# Mutating a minibinder against an Acidovorax Sel1 repeat protein

The target was a Sel1 repeat protein from Acidovorax sp. Leaf78.

Target sequence: MMNLGFFYDEGLGTPASKHLAKIWYRKARHAGDFVASNNLAILFRERHAHRSSFHWFRKAALDGDGDAWVELAKCHLKGSGTSLSAARARECLRRAMRSRFITPAGREEAQALLRVQGVLQSLRYRRS

Starting binder sequence: MSPERAAELEREYRARGITTLEEVAEIVEKRGRPSPESRAVIRAFMDREGLNGEAVLRDMGLIA

Modelled complex:
Amino acid sequence: MMNLGFFYDEGLGTPASKHLAKIWYRKARHAGDFVASNNLAILFRERHAHRSSFHWFRKAALDGDGDAWVELAKCHLKGSGTSLSAARARECLRRAMRSRFITPAGREEAQALLRVQGVLQSLRYRRS
Amino acid sequence: MSPERAAELEREYRARGITTLEEVAEIVEKRGRPSPESRAVIRAFMDREGLNGEAVLRDMGLIA
Repeated sequence: MMNLGFFYDEGLGTPASKHLAKIWYRKARHAGDFVASNNLAILFRERHAHRSSFHWFRKAALDGDGDAWVELAKCHLKGSGTSLSAARARECLRRAMRSRFITPAGREEAQALLRVQGVLQSLRYRRS
Repeated sequence: MSPERAAELEREYRARGITTLEEVAEIVEKRGRPSPESRAVIRAFMDREGLNGEAVLRDMGLIA
């Protein structure tokens, strides 16, 4: 699997700018490679284009990238590129946990965030 | 609880070696007696992780 996104700043006899790297990422995405979608999302995030970043994380997640589901959850917990929603973040984290393609680190982060949300929910009803 | 008190609580937890949001959540869960301090310290650690802690707490109905 080739990850052309990691070369966006290297000027490998082709695009020498981040704008041209975005074009390369879009071409790779047409091949159905969720790695390319993830890299586009990161590139747009670095440019503070948060709605575009959210769109490409969502594309990667729907194509089976469990780590992208974790990134979407964090977007919902920040209000980055989307409206803030703890409920939508939780749904994304559950999908990450069911994903076939997720790194150990991504799964661990999803579990941690789900635990945090569970504790927060328990804090609503505390009176003696 | 004020943001200043929440930041102080976060620093106190860090001085004790408690440095991650998951660790804080475990401590709060195990105490079995939630408090305004529990919400404040979790918020402070969420903010440090780059999450919008105040907005998340508000969205969940934990603060106004």

Every structure and every effect on binding described here came from computation, not from experiment.

## Helix 3, helix 4 and the adjoining loops

Trial 1 introduced Ala44Val into the binder's helix 3 and scored above the starting design. Neither alanine nor valine kept a steady contact with the target, so the contacts did not explain the gain. The variant was carried forward as the incumbent, the best design so far and the basis for the next comparison.

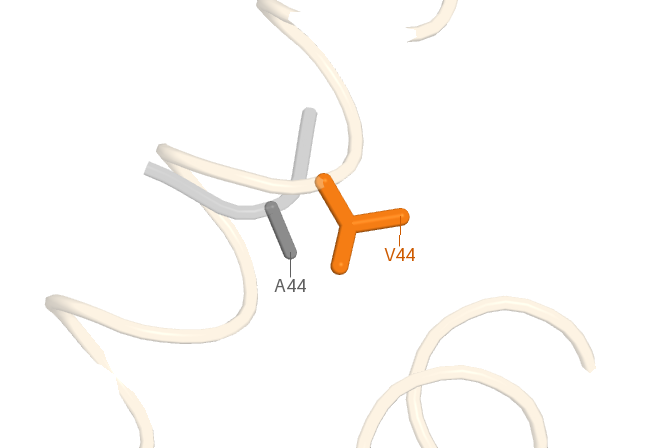
Ala44Val, with the old side chain gray and the new one orange; target residues, blue in the close-ups, were too distant to be drawn. Dashes in these pictures mark polar contacts in a single prediction; the text goes by what most predictions agree on, which may be fewer bonds.

Trial 2, Asn52His+Val56Ile, ranked far worse than the incumbent. In the loop before helix 4, the binder's Asn52 had formed a backbone-to-backbone hydrogen bond with target Leu77 and rested against target Lys78 and Leu84. Histidine kept the bond and Lys78 but lost Leu84. In helix 4, Ile56 met target Leu77 and Leu84 as valine had, while binder Leu51 and Leu62 lost target Lys74 and Leu123, respectively. The larger side chains may have crowded a close fit, though neither could be blamed individually.

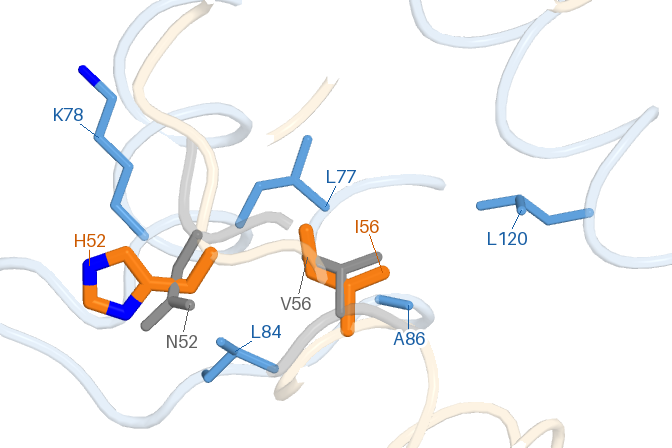
Asn52His+Val56Ile beside target Leu77, Lys78, Leu84, Ala86 and Leu120.

Arg39Ile, the mutation in trial 3, ranked better and joined Ala44Val in the incumbent. This helix 3 arginine had touched target Leu123 in the starting model, but by this trial it had no steady partner, and isoleucine found none either. Elsewhere, the salt bridge to target Arg115 passed from binder Glu29 to Glu22, binder Pro34 reached target Arg127, and binder Leu51 left target Lys74. The benefit was probably indirect.

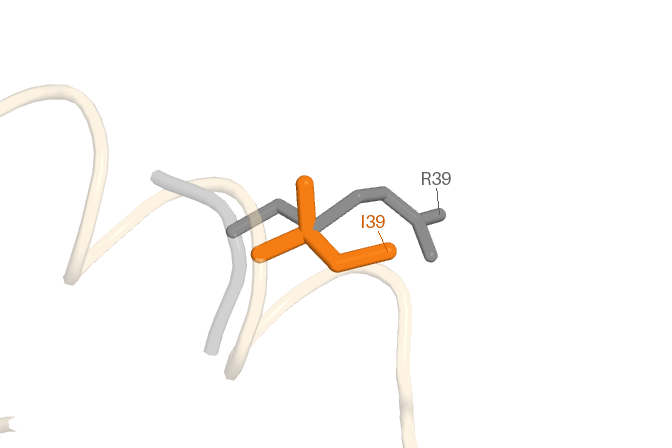
Arg39Ile, with no target residue near enough to be shown.

In trial 4, Gly61Ser scored level with the incumbent and was not kept. The glycine, in the loop after helix 4, had no lasting contact, whereas serine made a backbone hydrogen bond to target Arg127. An extra hydrogen bond need not help, since it often just replaces one with water.

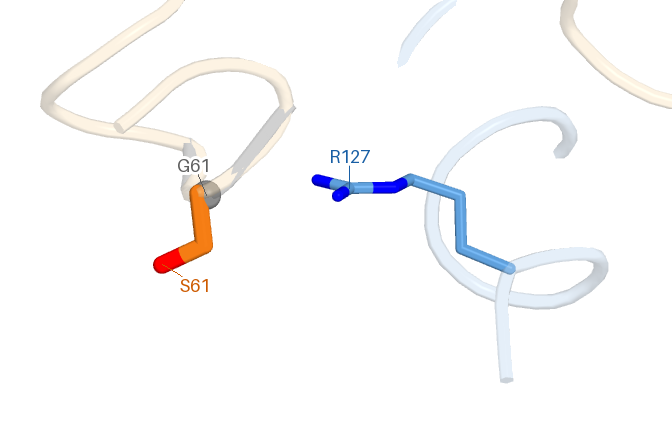
Gly61Ser next to target Arg127.

Trial 5 tested Leu51Asp, which was predicted to be severely damaging. From the loop before helix 4, the binder's leucine had nestled against target Leu77 and Lys78. The variant could not be placed reliably on the target, so its contacts were unknown. A short, charged side chain was presumably a poor partner for a leucine and the hydrocarbon stem of a lysine, despite the lysine's positive charge.

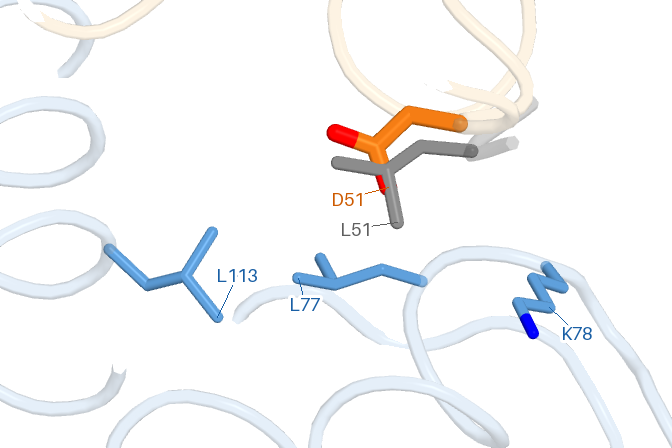
Leu51Asp laid onto the incumbent's pose, with target Leu77, Lys78 and Leu113.

With Met60Trp, trial 6 scored far below the incumbent. The methionine in helix 4 had lain against target Ala86, Leu120 and Gln121 and made a backbone hydrogen bond to target Arg124. Tryptophan retained the packing partners but lost the bond, and binder Glu26 stopped packing against target Arg115. The large, rigid ring may have pushed the surfaces apart where flexible methionine could adapt.

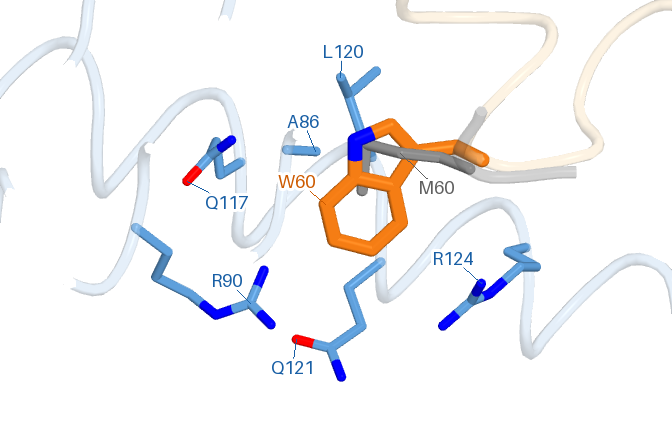
Met60Trp among target residues including Ala86, Leu120, Gln121 and Arg124.

## Helix 2 and the target surface around Arg115

Trial 7, Ala25Gly, ranked far worse. The alanine's methyl group had projected from helix 2 onto target Val116 and Val119, whereas glycine only grazed these residues and Arg115. Nearby contacts shifted too, with binder Val28 moving from target Leu123 to Val119. Removing the methyl probably left a gap in the nonpolar packing, and glycine's flexibility may also have loosened the helix.

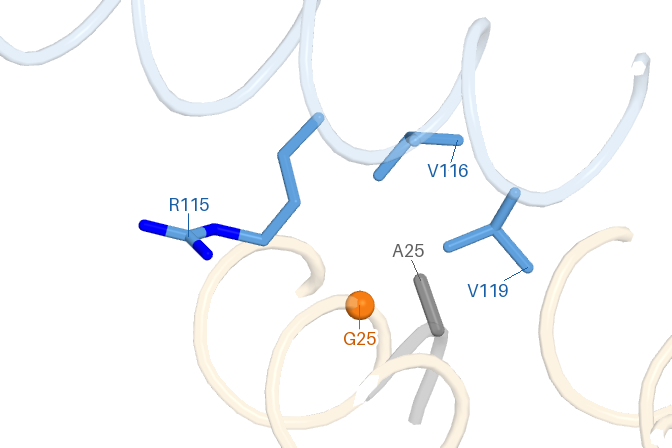
Ala25Gly opposite target Arg115, Val116 and Val119.

The pair Glu29Lys+Arg33Asn in trial 8 was predicted to be tolerated, with no gain to displace the incumbent. Lys29 in helix 2 leaned on target Val119 as glutamate had, and loop residue 33 only brushed target Arg126 in either form. Binder Glu26 lost both its packing and its salt bridge with target Arg115. Glutamate and lysine both have hydrocarbon stems, which may explain why the valine contact survived the charge reversal.

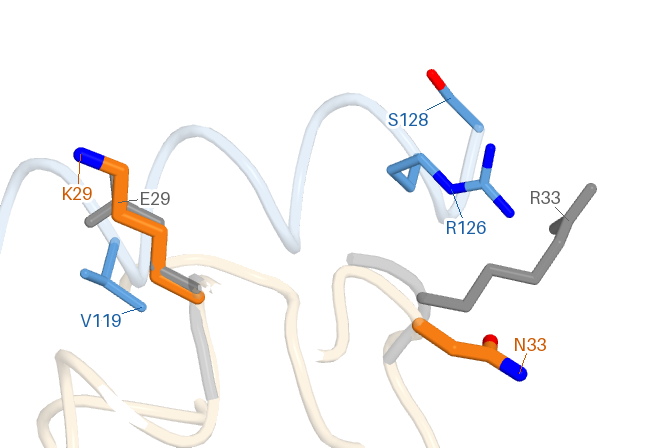
Glu29Lys+Arg33Asn with target Val119, Arg126 and Ser128.

Trial 9 combined Glu22Ser+Gly50Asn and scored below the incumbent. In helix 2, Glu22 had touched target Ala112 and Arg115, forming a salt bridge with the latter. The shorter serine reached only Ala112. Loop residue 50 stayed at the fringe of target Lys78. Losing the arginine contact was a plausible cause, but replacing a loop glycine could have carried its own cost.

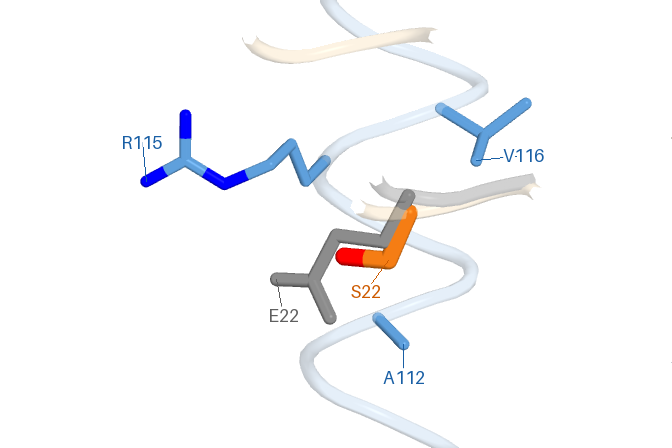
Glu22Ser near target Ala112, Arg115 and Val116.

Trial 10 combined Glu22Lys+Met60Ile and scored above the incumbent, so both mutations were carried forward. Lys22 gave up the salt bridge but still lay along target Ala112 and Arg115, and binder Glu29 now paired with that arginine. In helix 4, Ile60 kept target Ala86 and Leu120 and the backbone hydrogen bond to target Arg124, losing Gln121. Reach may have mattered more than charge at position 22, and a compact hydrophobic residue may have suited position 60, but the trial did not separate their effects.

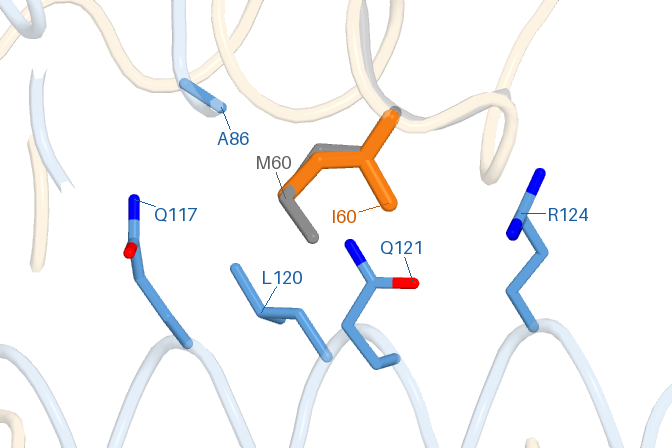
Met60Ile among target Ala86, Gln117, Leu120, Gln121 and Arg124.

Ala25Tyr, in trial 11, ranked far worse than the new incumbent. Alanine had fitted against target Val116 and Val119, and with tyrosine no dependable arrangement of the complex emerged. Together with the glycine result, this suggested that the helices approached closely here, leaving a space that a methyl group filled and an aromatic ring overfilled.

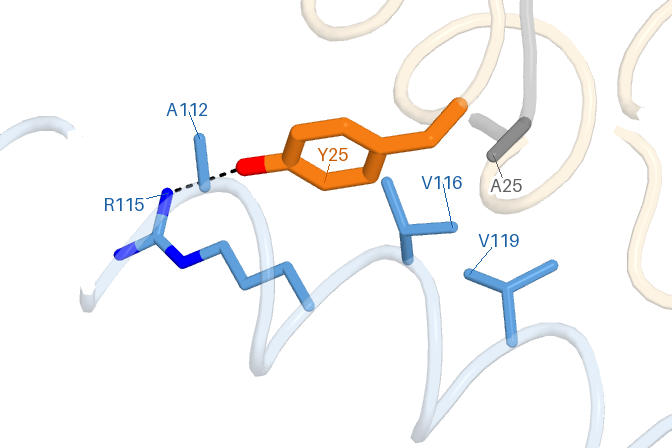
Ala25Tyr with target Ala112, Arg115, Val116 and Val119.

## Along the target's C-terminal helix and tail

Trial 12, Pro34Phe, was predicted to be damaging. In the loop after helix 2, proline had contacted target Leu123 and Arg127. Phenylalanine held only Arg127, and binder Glu29 lost a backbone hydrogen bond to target Arg126. Proline restricts its own backbone, so it may have shaped the loop in a way that a larger hydrophobic side chain could not reproduce.

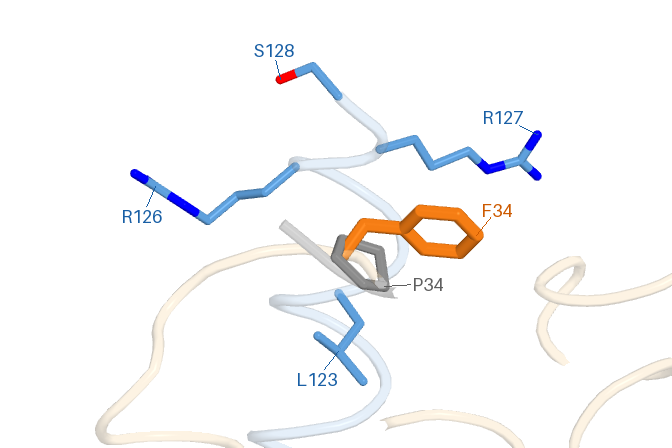
Pro34Phe beside target Leu123, Arg126, Arg127 and Ser128.

In trial 13, Ile42Thr+Val56Ile scored far below the incumbent. Threonine in helix 3 still touched target Leu120, but offered it less hydrocarbon and a polar hydroxyl. Ile56 in helix 4 kept target Leu77 and lost Leu84, while contacts along helix 2 rearranged. Both trials containing Val56Ile had now fared very poorly, which cast suspicion on it, although each included another plausible culprit.

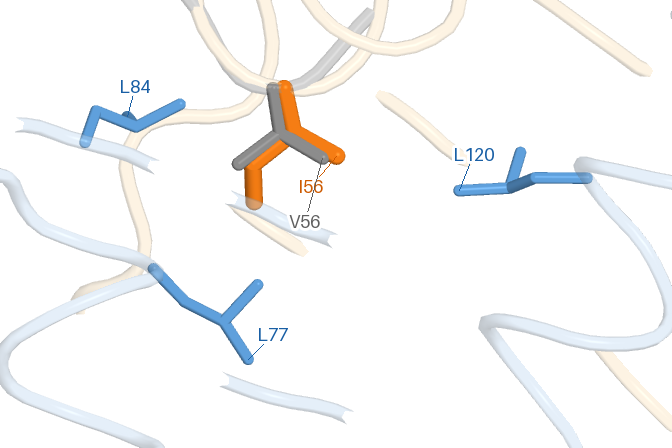
Val56Ile facing target Leu77, Leu84 and Leu120.

Leu21Ile+Arg33Ser ranked worse in trial 14. Position 21 in helix 2 met target Val116 with either side chain. In the following loop, position 33 exchanged glancing contacts with target Arg126 and Ser128 for an equally faint one with Leu123. Among other shifts, binder Glu26 replaced Lys22 in packing against target Arg115, and binder Glu29 lost its hydrogen bond to target Arg126. This trial alone could not assign the loss to either mutation.

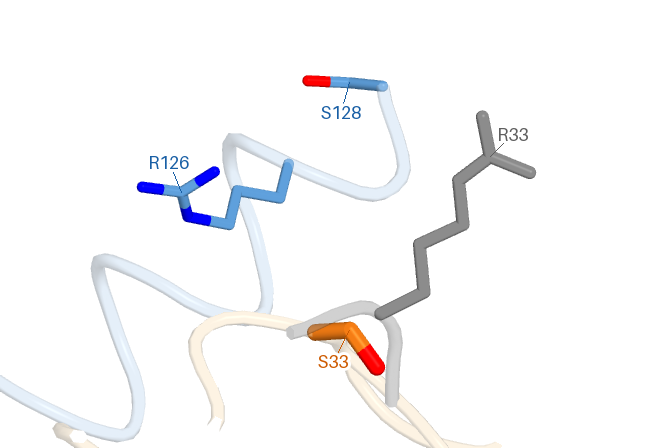
Arg33Ser near target Arg126 and Ser128.

Trial 15 introduced Leu62Arg, and the prediction was strongly damaging. From the binder's C-terminal loop, leucine had covered target Leu120, Leu123 and Arg124. Arginine retained only Leu123, and contacts along helix 2 shifted as well. The mutation probably stripped hydrophobic cover from Leu120 while bringing positive charge to an arginine-rich stretch of the target.

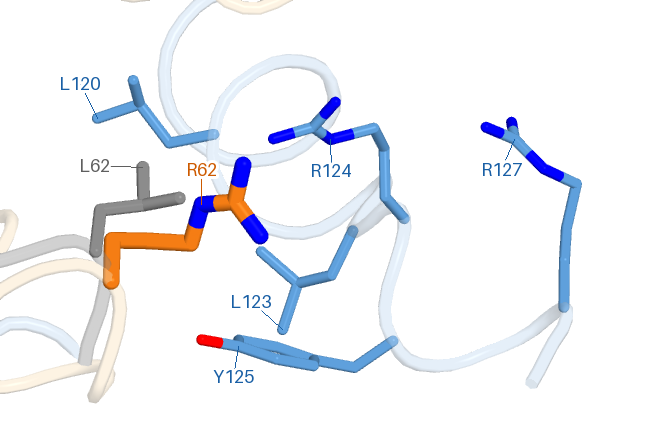
Leu62Arg with target Leu120, Leu123, Arg124, Tyr125 and Arg127.

Trial 16 tested Leu21Ile by itself, and it scored below the incumbent. Isoleucine still met target Val116 and nothing changed elsewhere, so the contacts offered no explanation. Branching next to the backbone may have suited helix 2 or its packing less well. The result did show that this mutation could lower the ranking without Arg33Ser, its partner in trial 14.

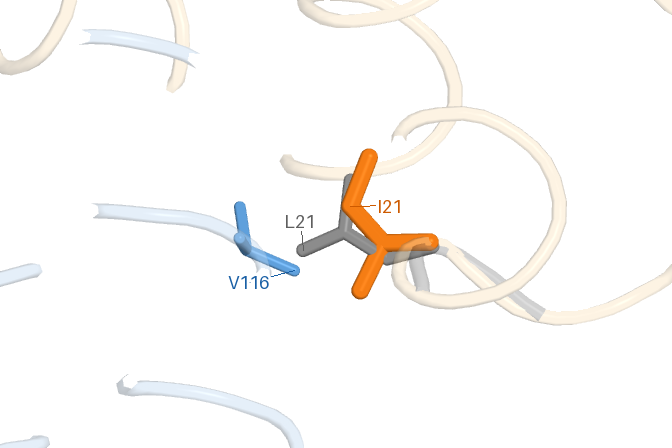
Leu21Ile against target Val116.

Gly61Asp, in trial 17, ranked about the same as the incumbent, which stayed in place. The loop glycine had by then acquired a backbone hydrogen bond to target Arg127. Aspartate lost that bond and merely skimmed target Arg124, forming no salt bridge. As with serine earlier, the hydrogen bond at this position seemed to count for little.

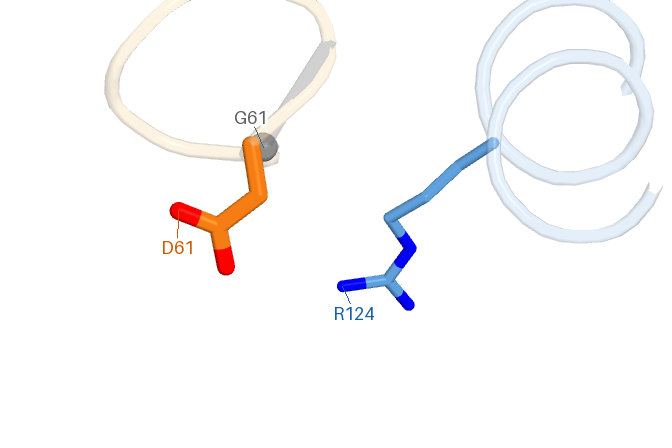
Gly61Asp next to target Arg124.

Trial 18, Leu21Ala+Glu26Leu, scored far below the incumbent. Both mutations lay in helix 2. Ala21 scarcely reached target Val116, and Leu26 replaced the salt bridge to target Arg115 with simple packing. Binder Ala25 also lost Val116, and new contacts from binder Met46 and Leu57 to target Leu120 did not compensate. Uncovering the valine was a likely cost, though it could not be separated from the loss of the charge pair.

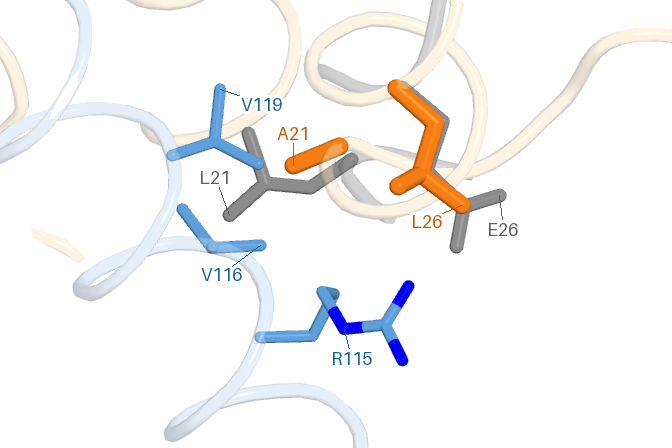
Leu21Ala+Glu26Leu opposite target Arg115, Val116 and Val119.

## The interface as a whole

The best design was the incumbent from trial 10, carrying Glu22Lys+Arg39Ile+Ala44Val+Met60Ile. It ranked far better than the starting design, and its interface was predicted with confidence.

Final binder sequence: MSPERAAELEREYRARGITTLKEVAEIVEKRGRPSPESIAVIRVFMDREGLNGEAVLRDIGLIA

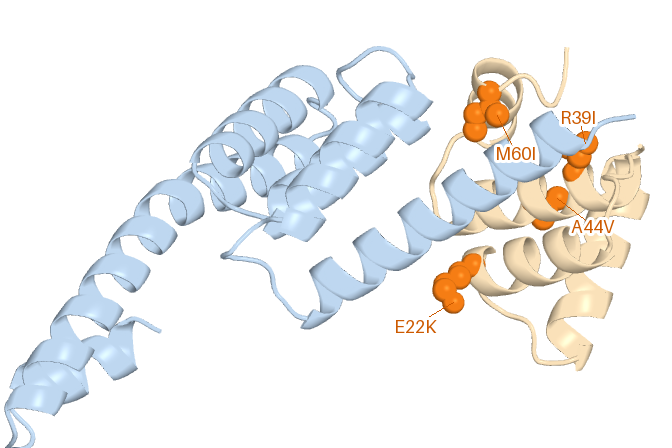
The final complex, with the target pale blue, the binder pale orange and the side chains that differ from the start as orange spheres.

The predictions favored closely fitted hydrophobic side chains over the target's nonpolar surface. Binder Leu21 and Ala25 covered target Val116, with Ala25 also reaching Val119. Binder Ile42, Ile60 and Leu62 surrounded target Leu120, while binder Val28, Pro34 and Leu62 met target Leu123. Binder Leu51, Asn52 and Val56 held the patch around target Leu77 and Leu84, aided by a backbone hydrogen bond.

Shape appeared to matter as much as hydrophobicity. The models preferred leucine to isoleucine at binder position 21, alanine to both glycine and tyrosine at 25, and proline to phenylalanine at 34. Position 60 accepted methionine or isoleucine but fared very poorly with tryptophan. Valine at 44 and isoleucine at 39 were predicted to be advantageous without any steady target contact.

Around target Arg115, the predictions were consistent with long, charged side chains at binder positions 22, 26 and 29, with no single salt bridge appearing indispensable, and position 61 tolerated small polar residues. They argued most clearly against placing charge at binder Leu51 or Leu62, resizing Ala25, or putting a bulky ring at position 60.